# Stepwise substitutions in a nanobody against ribosomal protein bL12c

The target was large ribosomal subunit protein bL12c.

Target sequence: MSTSQSVTEILEKLKQLTLLETAELVKQIETTFDVSSSVSSPSPMIIADSKNQDEDIDNQTKSKEEKTEFDIVIEKVPTDKRIAIIKIVRSVTTLGLKEAKALIETVPSPVKEAISKDEAEDIKKKLENAGAVVLLK

Starting nanobody, numbered sequentially along its chain: QVQLQESGGGLVQAGGSLRLSCVASGRSIIHDRTVWFRQAPGKERKFVAAIFITVTEYAESVKGRFTISRDNAKNTVHLQMNSLKPEDTAVYYCHSESRMRPASYWGKGTQVTVSS

Modelled complex:
């Protein structure tokens, strides 16, 4: 049985929907098919059950996150925490040991650019827990 | 758009020196890994030198003769080439690789010819 007519109808209605309604549709599809394309988060929350991001299109426009991409910049690295911070930088980047050391010695330095909010907050937490002063941009 | 422009190539006698420059526009490359490659006619493109912040790397064939450096104020990476040999004859390409995101950029190349 072909579903292309149904897909076309849904696409046309999707064009009429706000971005919020489209996001809710995606969540309902995930719930219905028990399929996860959910955002990776340090919490193992199931996105269909989580309304912690119940942002509608207006909410996404207003409380959005005018930015969908974030940069992580390390502003300060305590001298006694360098090794721990180097380990984290190496775990979240592809930098070698010498490169990671150079990065944290020339602060303020970007660690990651153009990453999602969730990933940025994850990395920021890891670096701050190790003692770094970190800025999200 | 990010653009890399190489300059400083030319014809030089063996034993001479040249200074190549790679100037970036469109974004800062001061936190990129910037690499010089060279390609002799009929050969594959080969690594010459790289710089990331203060970390430098050199191909064995150029160690002690070439020095890579960076001028952050001008968003420029330099390759000082001393004691040039005919074997150094090639098109030299600047390549800038972001280590913070999956993006890289190539320059168009500059010809270096070392006559004996």
């Amino acid at each position: 049985m072909s579903t292309s007519q149904s897909v076309t109808e849904i696409l046309e209605k999707l064009k009429q929907l706000t971005l919020l309604e489209t996001a809710e549709l995606v969540k309902q599809i995930e719930t219905t098919f028990d399929v996860s394309s959910s955002v990776s988060s340090p919490s193992p929350m199931i996105i269909a059950d989580s309304k912690n991001q119940d942002e509608d299109i207006d909410n996404q426009t207003k409380s959005k996150e005018e930015k969908t991409e974030f940069d992580i910049v390390i502003e300060k690295v305590p001298t006694d925490k360098r090794i721990a911070i180097i380990k984290i930088v190496r775990s979240v980047t592809t930098l070698g040991l010498k490169e990671a050391k150079a990065l944290i010695e020339t602060v303020p330095s970007p660690v990651k650019e153009a990453i999602s909010k969730d990933e940025a907050e994850d990395i920021k937490k890891k670096l701050e827990n190790a003692g770094a002063v970190v800025l999200l941009k | 758009q990010v653009q890399l422009q190489e300059s400083g190539g030319g014809l030089v006698q063996a034993g001479g020196s040249l200074r190549l420059s790679c100037v970036a526009s469109g974004r800062s490359i001061i936190h990129d890994r910037t690499v010089w490659f060279r390609q002799a006619p009929g050969k594959e493109r080969k690594f010459v030198a790289a710089i990331f912040i203060t970390v430098t790397e050199y191909a064995e064939s150029v160690k002690g003769r070439f020095t890579i450096s960076r001028d952050n104020a001008k968003n420029t990476v330099h390759l000082q080439m001393n004691s040039l040999k005919p074997e150094d004859t090639a098109v030299y390409y600047c390549h800038s690789e972001s280590r913070m995101r999956p993006a890289s950029y190539w320059g168009k190349g500059t010809q270096v010819t070392v006559s004996s």

Every structure and binding outcome described here was computed, and none was measured.

## Step 1: p.Ile53Pro and p.Arg99Leu

The binder's Ile53, in CDR2, rested against target Ala102, Leu103 and Thr106. Its Arg99, in CDR3, touched target Leu95, hydrogen-bonded to the Thr94 backbone and formed a salt bridge with Glu99.

With proline and leucine in their places, the nanobody was predicted to bind far worse, and the starting design remained the current lead. No reliable pose emerged. Proline may have distorted CDR2, or the arginine's polar contacts may have been missed.

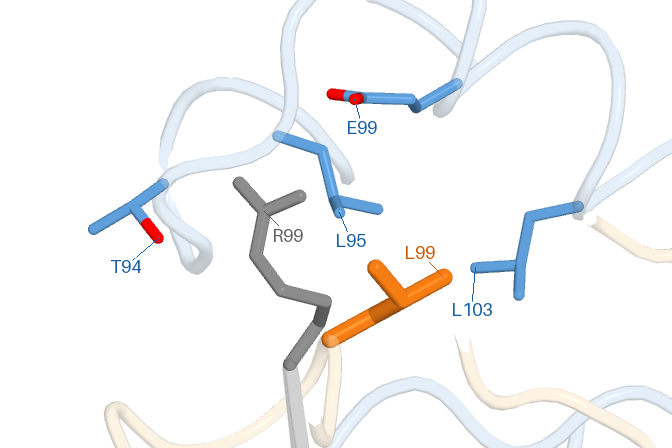
The p.Arg99Leu site near target Thr94, Leu95 and Glu99, with the old side chain gray, the new one orange and target residues blue. Throughout, dashed lines are the polar contacts of just the one model drawn; a bond that most other predictions lack is treated as absent in the text.

## Step 2: p.Arg33Tyr

Tyrosine replaced Arg33, a CDR1 residue that only grazed target Glu99. Computed binding went down sharply, and the substitution was dropped. The variant could not be placed with confidence. Arginine's positive charge may have mattered near the acidic Glu99, or its side chain may have supported the binder's own loops.

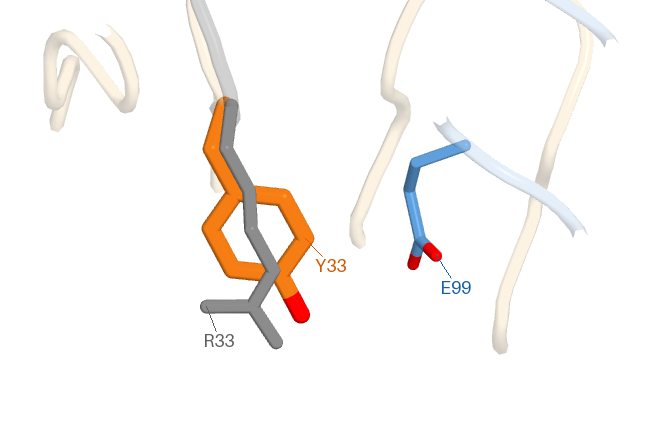
The p.Arg33Tyr substitution beside target Glu99.

## Step 3: p.Arg33Gly and p.Ile53Phe

Binder Arg33, at the edge of target Glu99, became glycine, while Ile53, lying on target Ala102, Leu103 and Thr106, became phenylalanine. The predicted effect was strongly negative, so neither was kept. With no dependable pose, the cause stayed open: glycine removed a charge and added flexibility, and phenylalanine may have been too bulky.

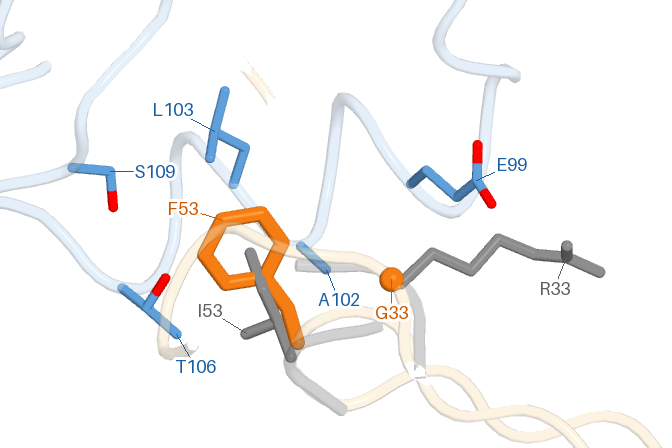
The p.Arg33Gly and p.Ile53Phe sites with target Glu99, Ala102, Leu103 and Thr106.

## Step 4: p.Arg99Tyr and p.Met100Tyr

Two CDR3 neighbours became tyrosines. Arg99 had engaged target Thr94, Leu95 and Glu99. Met100 had lain against target Leu103 and the strand from Pro110 to Glu113, sharing a backbone hydrogen bond with Glu113.

The modelled interface improved, and this variant became the current lead. In a shifted pose, Tyr99 contacted target Thr93, Leu95, Leu103, Pro110 and Val111 and hydrogen-bonded to the Pro110 backbone. Tyr100 retained target Pro110, Lys112 and Glu113, along with the backbone bond. Covering a largely nonpolar patch with a ring plausibly outweighed the lost salt bridge, although neither substitution was tested alone.

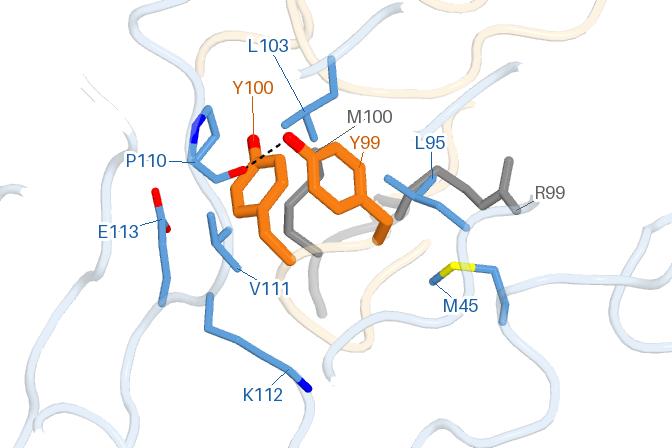
The p.Arg99Tyr and p.Met100Tyr sites with target Leu95, Leu103 and Pro110 to Glu113.

## Step 5: p.Arg33Tyr

Binder Arg33 still only brushed target Glu99 when tyrosine was tried there alongside the altered CDR3. The variant was predicted to bind worse than the current lead and was set aside. Again it had no trustworthy pose, suggesting a role for the arginine that its marginal contact did not explain.

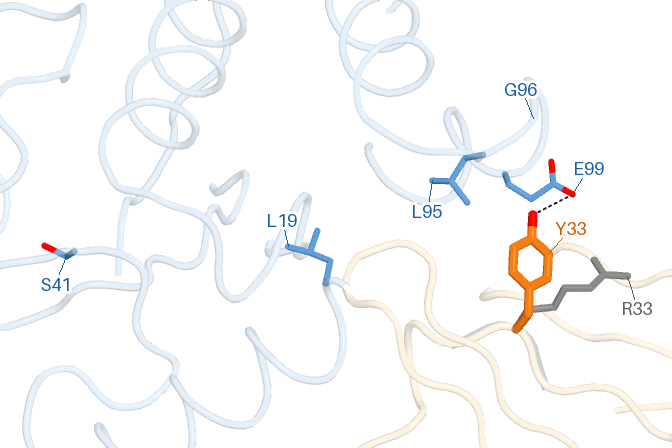
The p.Arg33Tyr site with target Leu95, Gly96 and Glu99.

## Step 6: p.Tyr99Arg and p.Ala103Leu

Binder Tyr99, which covered the patch around target Leu95, Leu103 and Pro110, reverted to arginine. Binder Ala103, a CDR3 residue without lasting target contact, became leucine.

The modelled interface deteriorated badly, no convincing pose was found, and the current lead stood. Losing the tyrosine's packing would be consistent with step 4, but the added leucine could also have disturbed CDR3.

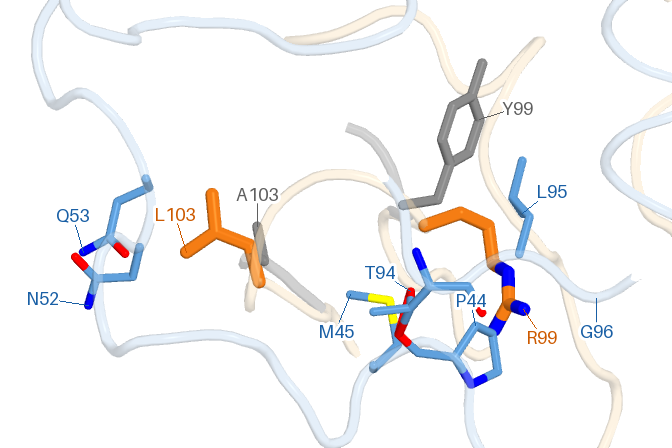
The p.Tyr99Arg and p.Ala103Leu sites with target residues including Thr94, Leu95 and Gly96.

## Step 7: p.His31Phe

In CDR1, His31 touched target Ser109 and Pro110 and hydrogen-bonded to the serine. With phenylalanine there, computed binding went up, and the substitution was carried forward.

The pose shifted. Phe31 gave up the hydrogen bond but kept both neighbours and also reached target Leu103 and Thr106. A larger, nonpolar ring probably suited the leucine and proline surfaces better than the polar imidazole had.

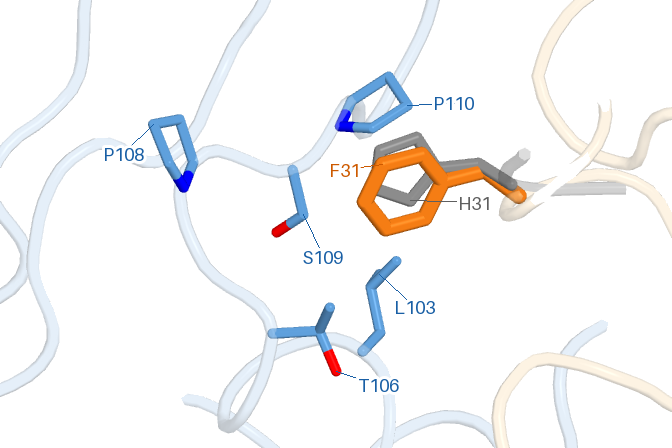
The p.His31Phe substitution among target Leu103, Thr106, Ser109 and Pro110.

## Step 8: p.Phe31Tyr

This substitution added a hydroxyl to the binder ring that lay against target Leu103, Thr106, Ser109 and Pro110. The predicted effect was negative, and Phe31 stayed.

Tyr31 hydrogen-bonded to the backbone of target Thr106 and Pro108 but no longer packed against Leu103 or Thr106. Binder Glu57 also came close to the like-charged target Glu99. The new hydrogen bonds apparently did not repay the lost packing and possible repulsion.

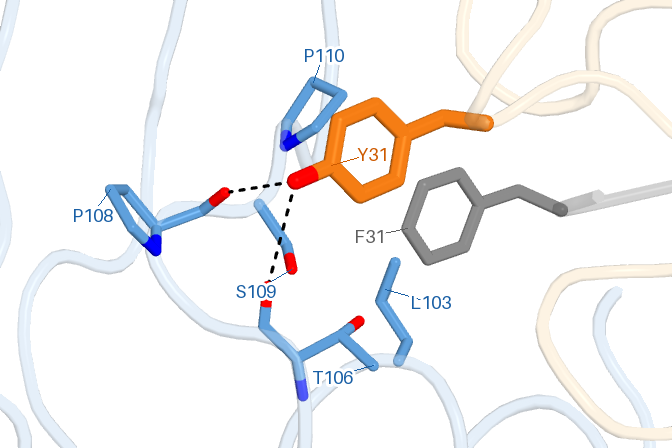
The p.Phe31Tyr site with target Leu103, Thr106 and Pro108 to Pro110.

## Step 9: p.Ile53Leu

Binder Ile53, seated on target Ala102, Leu103 and Thr106, was exchanged for its isomer leucine. Computed binding was essentially unchanged, and the current lead kept isoleucine. Leu53 met the same residues, suggesting that this surface accepted either branching pattern in an aliphatic side chain of that size.

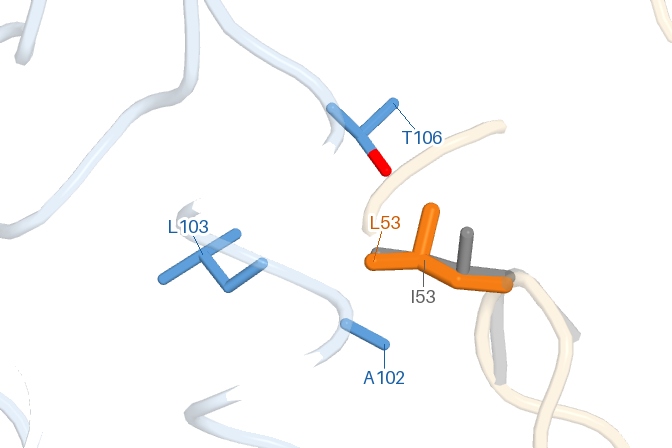
The p.Ile53Leu substitution against target Ala102, Leu103 and Thr106.

## Step 10: p.Ile30Leu and p.Phe52Tyr

Leucine replaced Ile30, a CDR1 residue with no persistent target contact, and tyrosine replaced Phe52, which reached from CDR2 to target Leu95 and Glu99. This variant was predicted to bind much worse and was discarded. Its pose was uncertain. Burying a hydroxyl near target Leu95 might have been costly, though an effect of Leu30 could not be excluded.

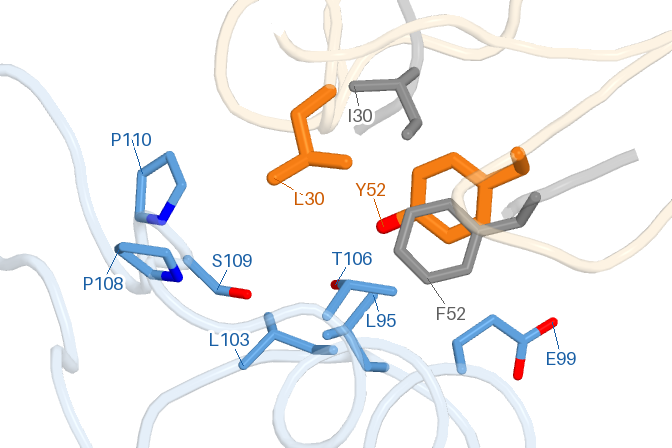
The p.Ile30Leu and p.Phe52Tyr sites with target Leu95, Glu99, Leu103 and Thr106.

## Step 11: p.Phe52Ser and p.Tyr100Phe

Binder Phe52, against target Leu95 and Glu99, became serine. Binder Tyr100, along target Pro110, Lys112 and Glu113, became phenylalanine.

Computed binding went down steeply, leaving the current lead in place and no credible pose to inspect. Trading a whole ring for a small polar group was the more drastic change and so the likelier cause, but the two effects were not separated.

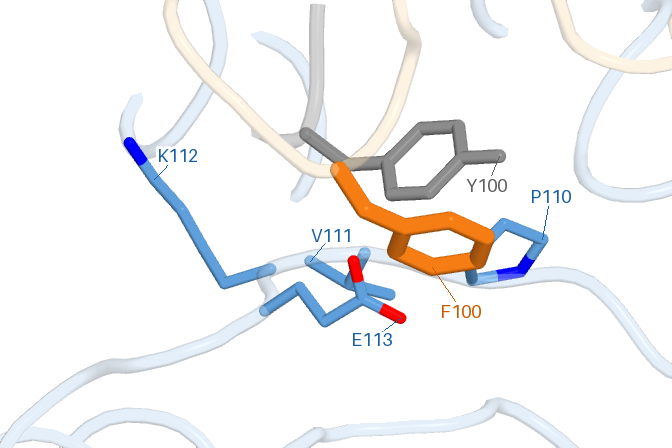
The p.Tyr100Phe site beside target Pro110 to Glu113.

## Step 12: p.Ile30Phe and p.Phe52Gly

Phenylalanine took the place of binder Ile30, which had no stable partner on the target, and glycine that of Phe52, the neighbour of target Leu95 and Glu99.

The modelled interface deteriorated severely, with no well-defined pose, and both were rejected. Every variant lacking Phe52 had fared poorly, which hinted that its ring mattered, although each carried a second substitution.

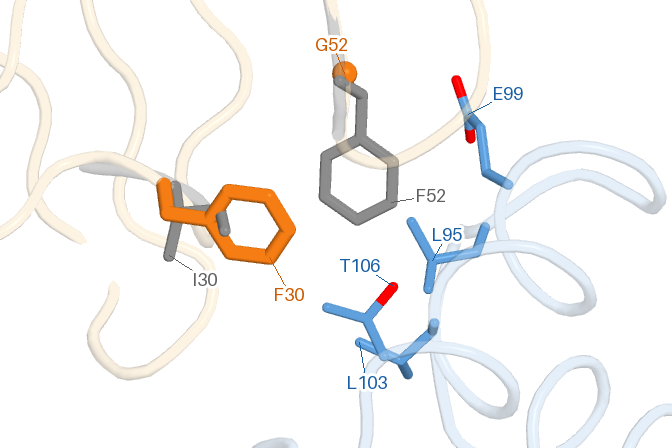
The p.Ile30Phe and p.Phe52Gly sites with target Leu95, Glu99, Leu103 and Thr106.

## Step 13: p.Ile30Lys and p.Ile53Leu

Binder Ile30, still without a regular target contact, became lysine, and Ile53, on target Ala102, Leu103 and Thr106, again became leucine. The predicted effect was positive, and both entered the current lead.

Leu53 kept the same partners, while Lys30 merely skimmed target Thr106. Because leucine alone had been neutral in step 9, the gain seemed to need the lysine, by itself or in combination. The contacts did not reveal why.

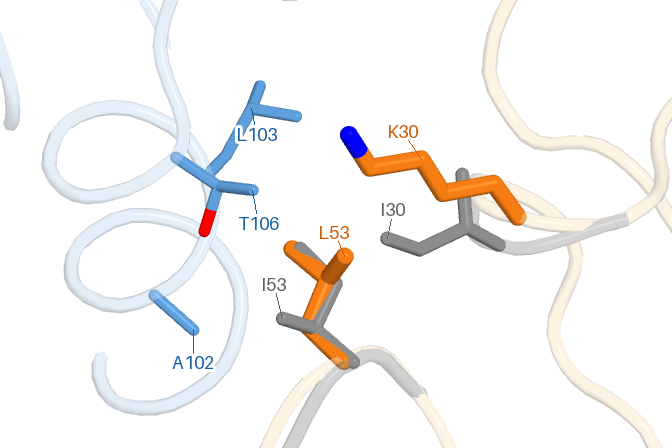
The p.Ile30Lys and p.Ile53Leu sites with target Ala102, Leu103 and Thr106.

## Step 14: p.Val55Thr

Val55 in CDR2 leaned on target Lys98. Threonine, similar in shape, put a hydroxyl in place of one methyl group. The nanobody was predicted to bind worse, so valine was retained. Thr55 still touched Lys98, so the contacts offered no explanation, but a nonpolar group may have better suited the lysine's hydrocarbon stem.

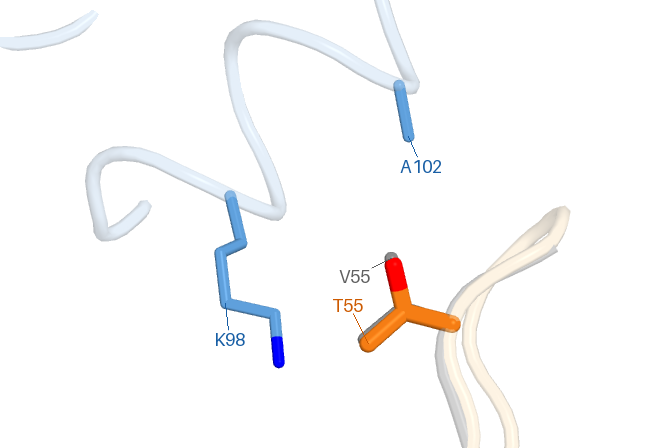
The p.Val55Thr substitution near target Lys98 and Ala102.

## Step 15: p.Phe31Leu

Leucine replaced the binder ring that spanned target Leu103, Thr106, Ser109 and Pro110. Computed binding went down, and the current lead was unchanged.

Leu31 reached only Pro110. Binder Leu53 also lost target Thr106, and binder Tyr99 lost target Val111, although binder Arg33 gained a salt bridge with target Glu99. The broad ring therefore seemed to help seat the other loops as well.

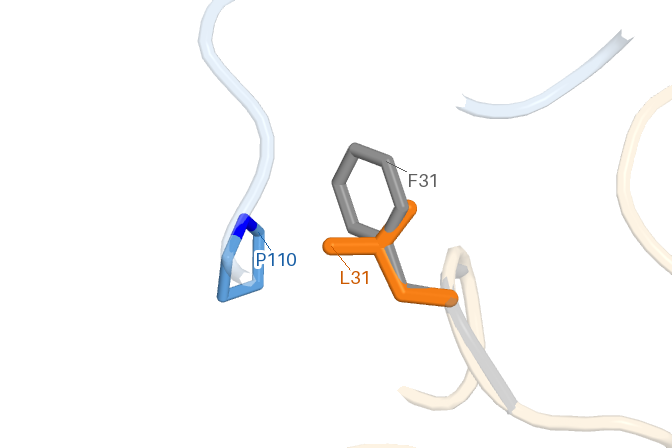
The p.Phe31Leu substitution beside target Pro110.

## Step 16: p.Tyr99Asp and p.Arg101Lys

Aspartate replaced binder Tyr99, which contacted target Thr93, Leu95, Leu103, Pro110 and Val111. Lysine replaced Arg101, the CDR3 salt-bridge partner of target Glu113. The modelled interface deteriorated, and neither was adopted.

Asp99 touched target Thr93 and hydrogen-bonded to Thr94 but left the hydrophobic patch. Lys101 touched Glu113 without a salt bridge. These losses probably outweighed a new salt bridge from binder Arg33 to target Glu99 and new packing of binder Tyr100 against target Val111.

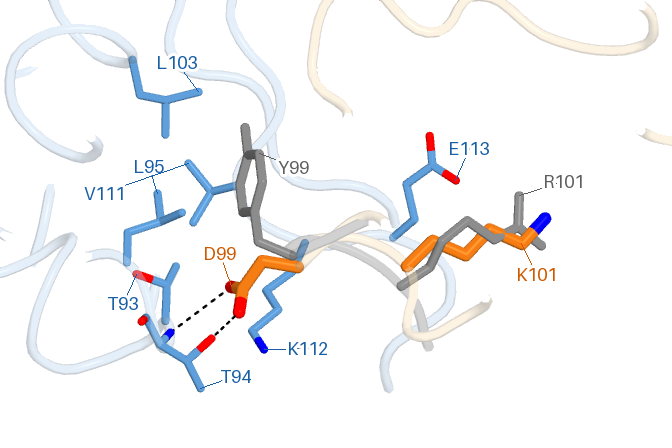
The p.Tyr99Asp and p.Arg101Lys sites with target Thr93 to Leu95, Leu103 and Glu113.

## Step 17: p.Tyr100Leu

Binder Tyr100 lay along target Pro110, Lys112 and Glu113, with a backbone hydrogen bond to Glu113. With leucine there, the design was predicted to bind better and became the current lead.

Leu100 kept those neighbours and added target Val111, while the backbone bond was no longer seen. A compact aliphatic side chain may have fitted the strand more closely than the ring did.

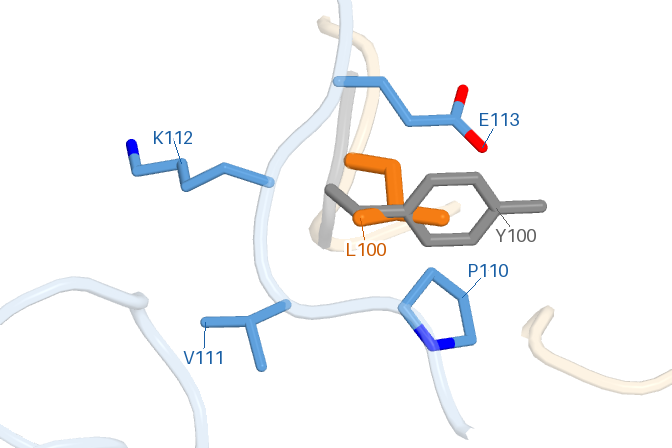
The p.Tyr100Leu substitution along target Pro110 to Glu113.

## The resulting design

The best design overall carried p.Ile30Lys, p.His31Phe, p.Ile53Leu, p.Arg99Tyr and p.Met100Leu. It was predicted to bind far better than the starting nanobody, with a confidently modelled interface.

Final sequence: QVQLQESGGGLVQAGGSLRLSCVASGRSIKFDRTVWFRQAPGKERKFVAAIFLTVTEYAESVKGRFTISRDNAKNTVHLQMNSLKPEDTAVYYCHSESYLRPASYWGKGTQVTVSS

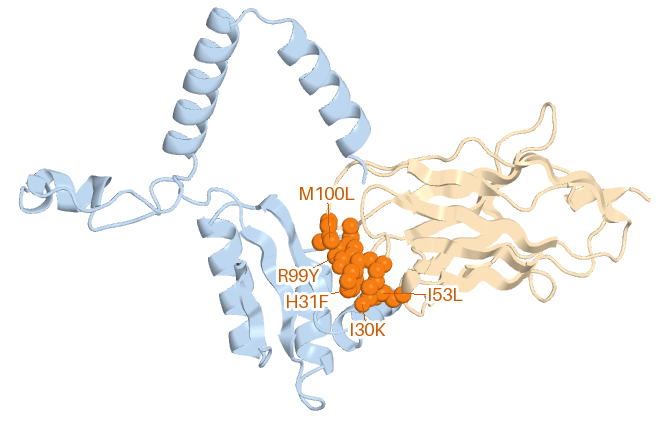
The whole final complex, with the target pale blue, the binder pale orange and side chains that differ from the start as orange spheres.

## What the predictions favored

The predictions favored nonpolar coverage of target Leu95, the helix face around Leu103 and the strand around Pro110. At binder position 31, phenylalanine did better than histidine, tyrosine or leucine. At 99, the favored designs carried tyrosine, combining broad packing with a hydrogen bond to the target backbone, and at 100 leucine was preferred to tyrosine.

In CDR2, the models favored keeping Phe52, either isoleucine or leucine at 53, and valine over threonine at 55. Binder Arg101 supplied a salt bridge to target Glu113, while Arg33 and Lys30 appeared useful despite little contact. Binder Glu57 remained near the like-charged target Glu99, a possible liability that was never tested.

The changes to avoid were replacing Arg33 with tyrosine and giving up hydrophobic packing for extra hydrogen bonds. Replacing Phe52, or putting proline or phenylalanine at 53, also looked unfavorable, though only on the evidence of paired substitutions.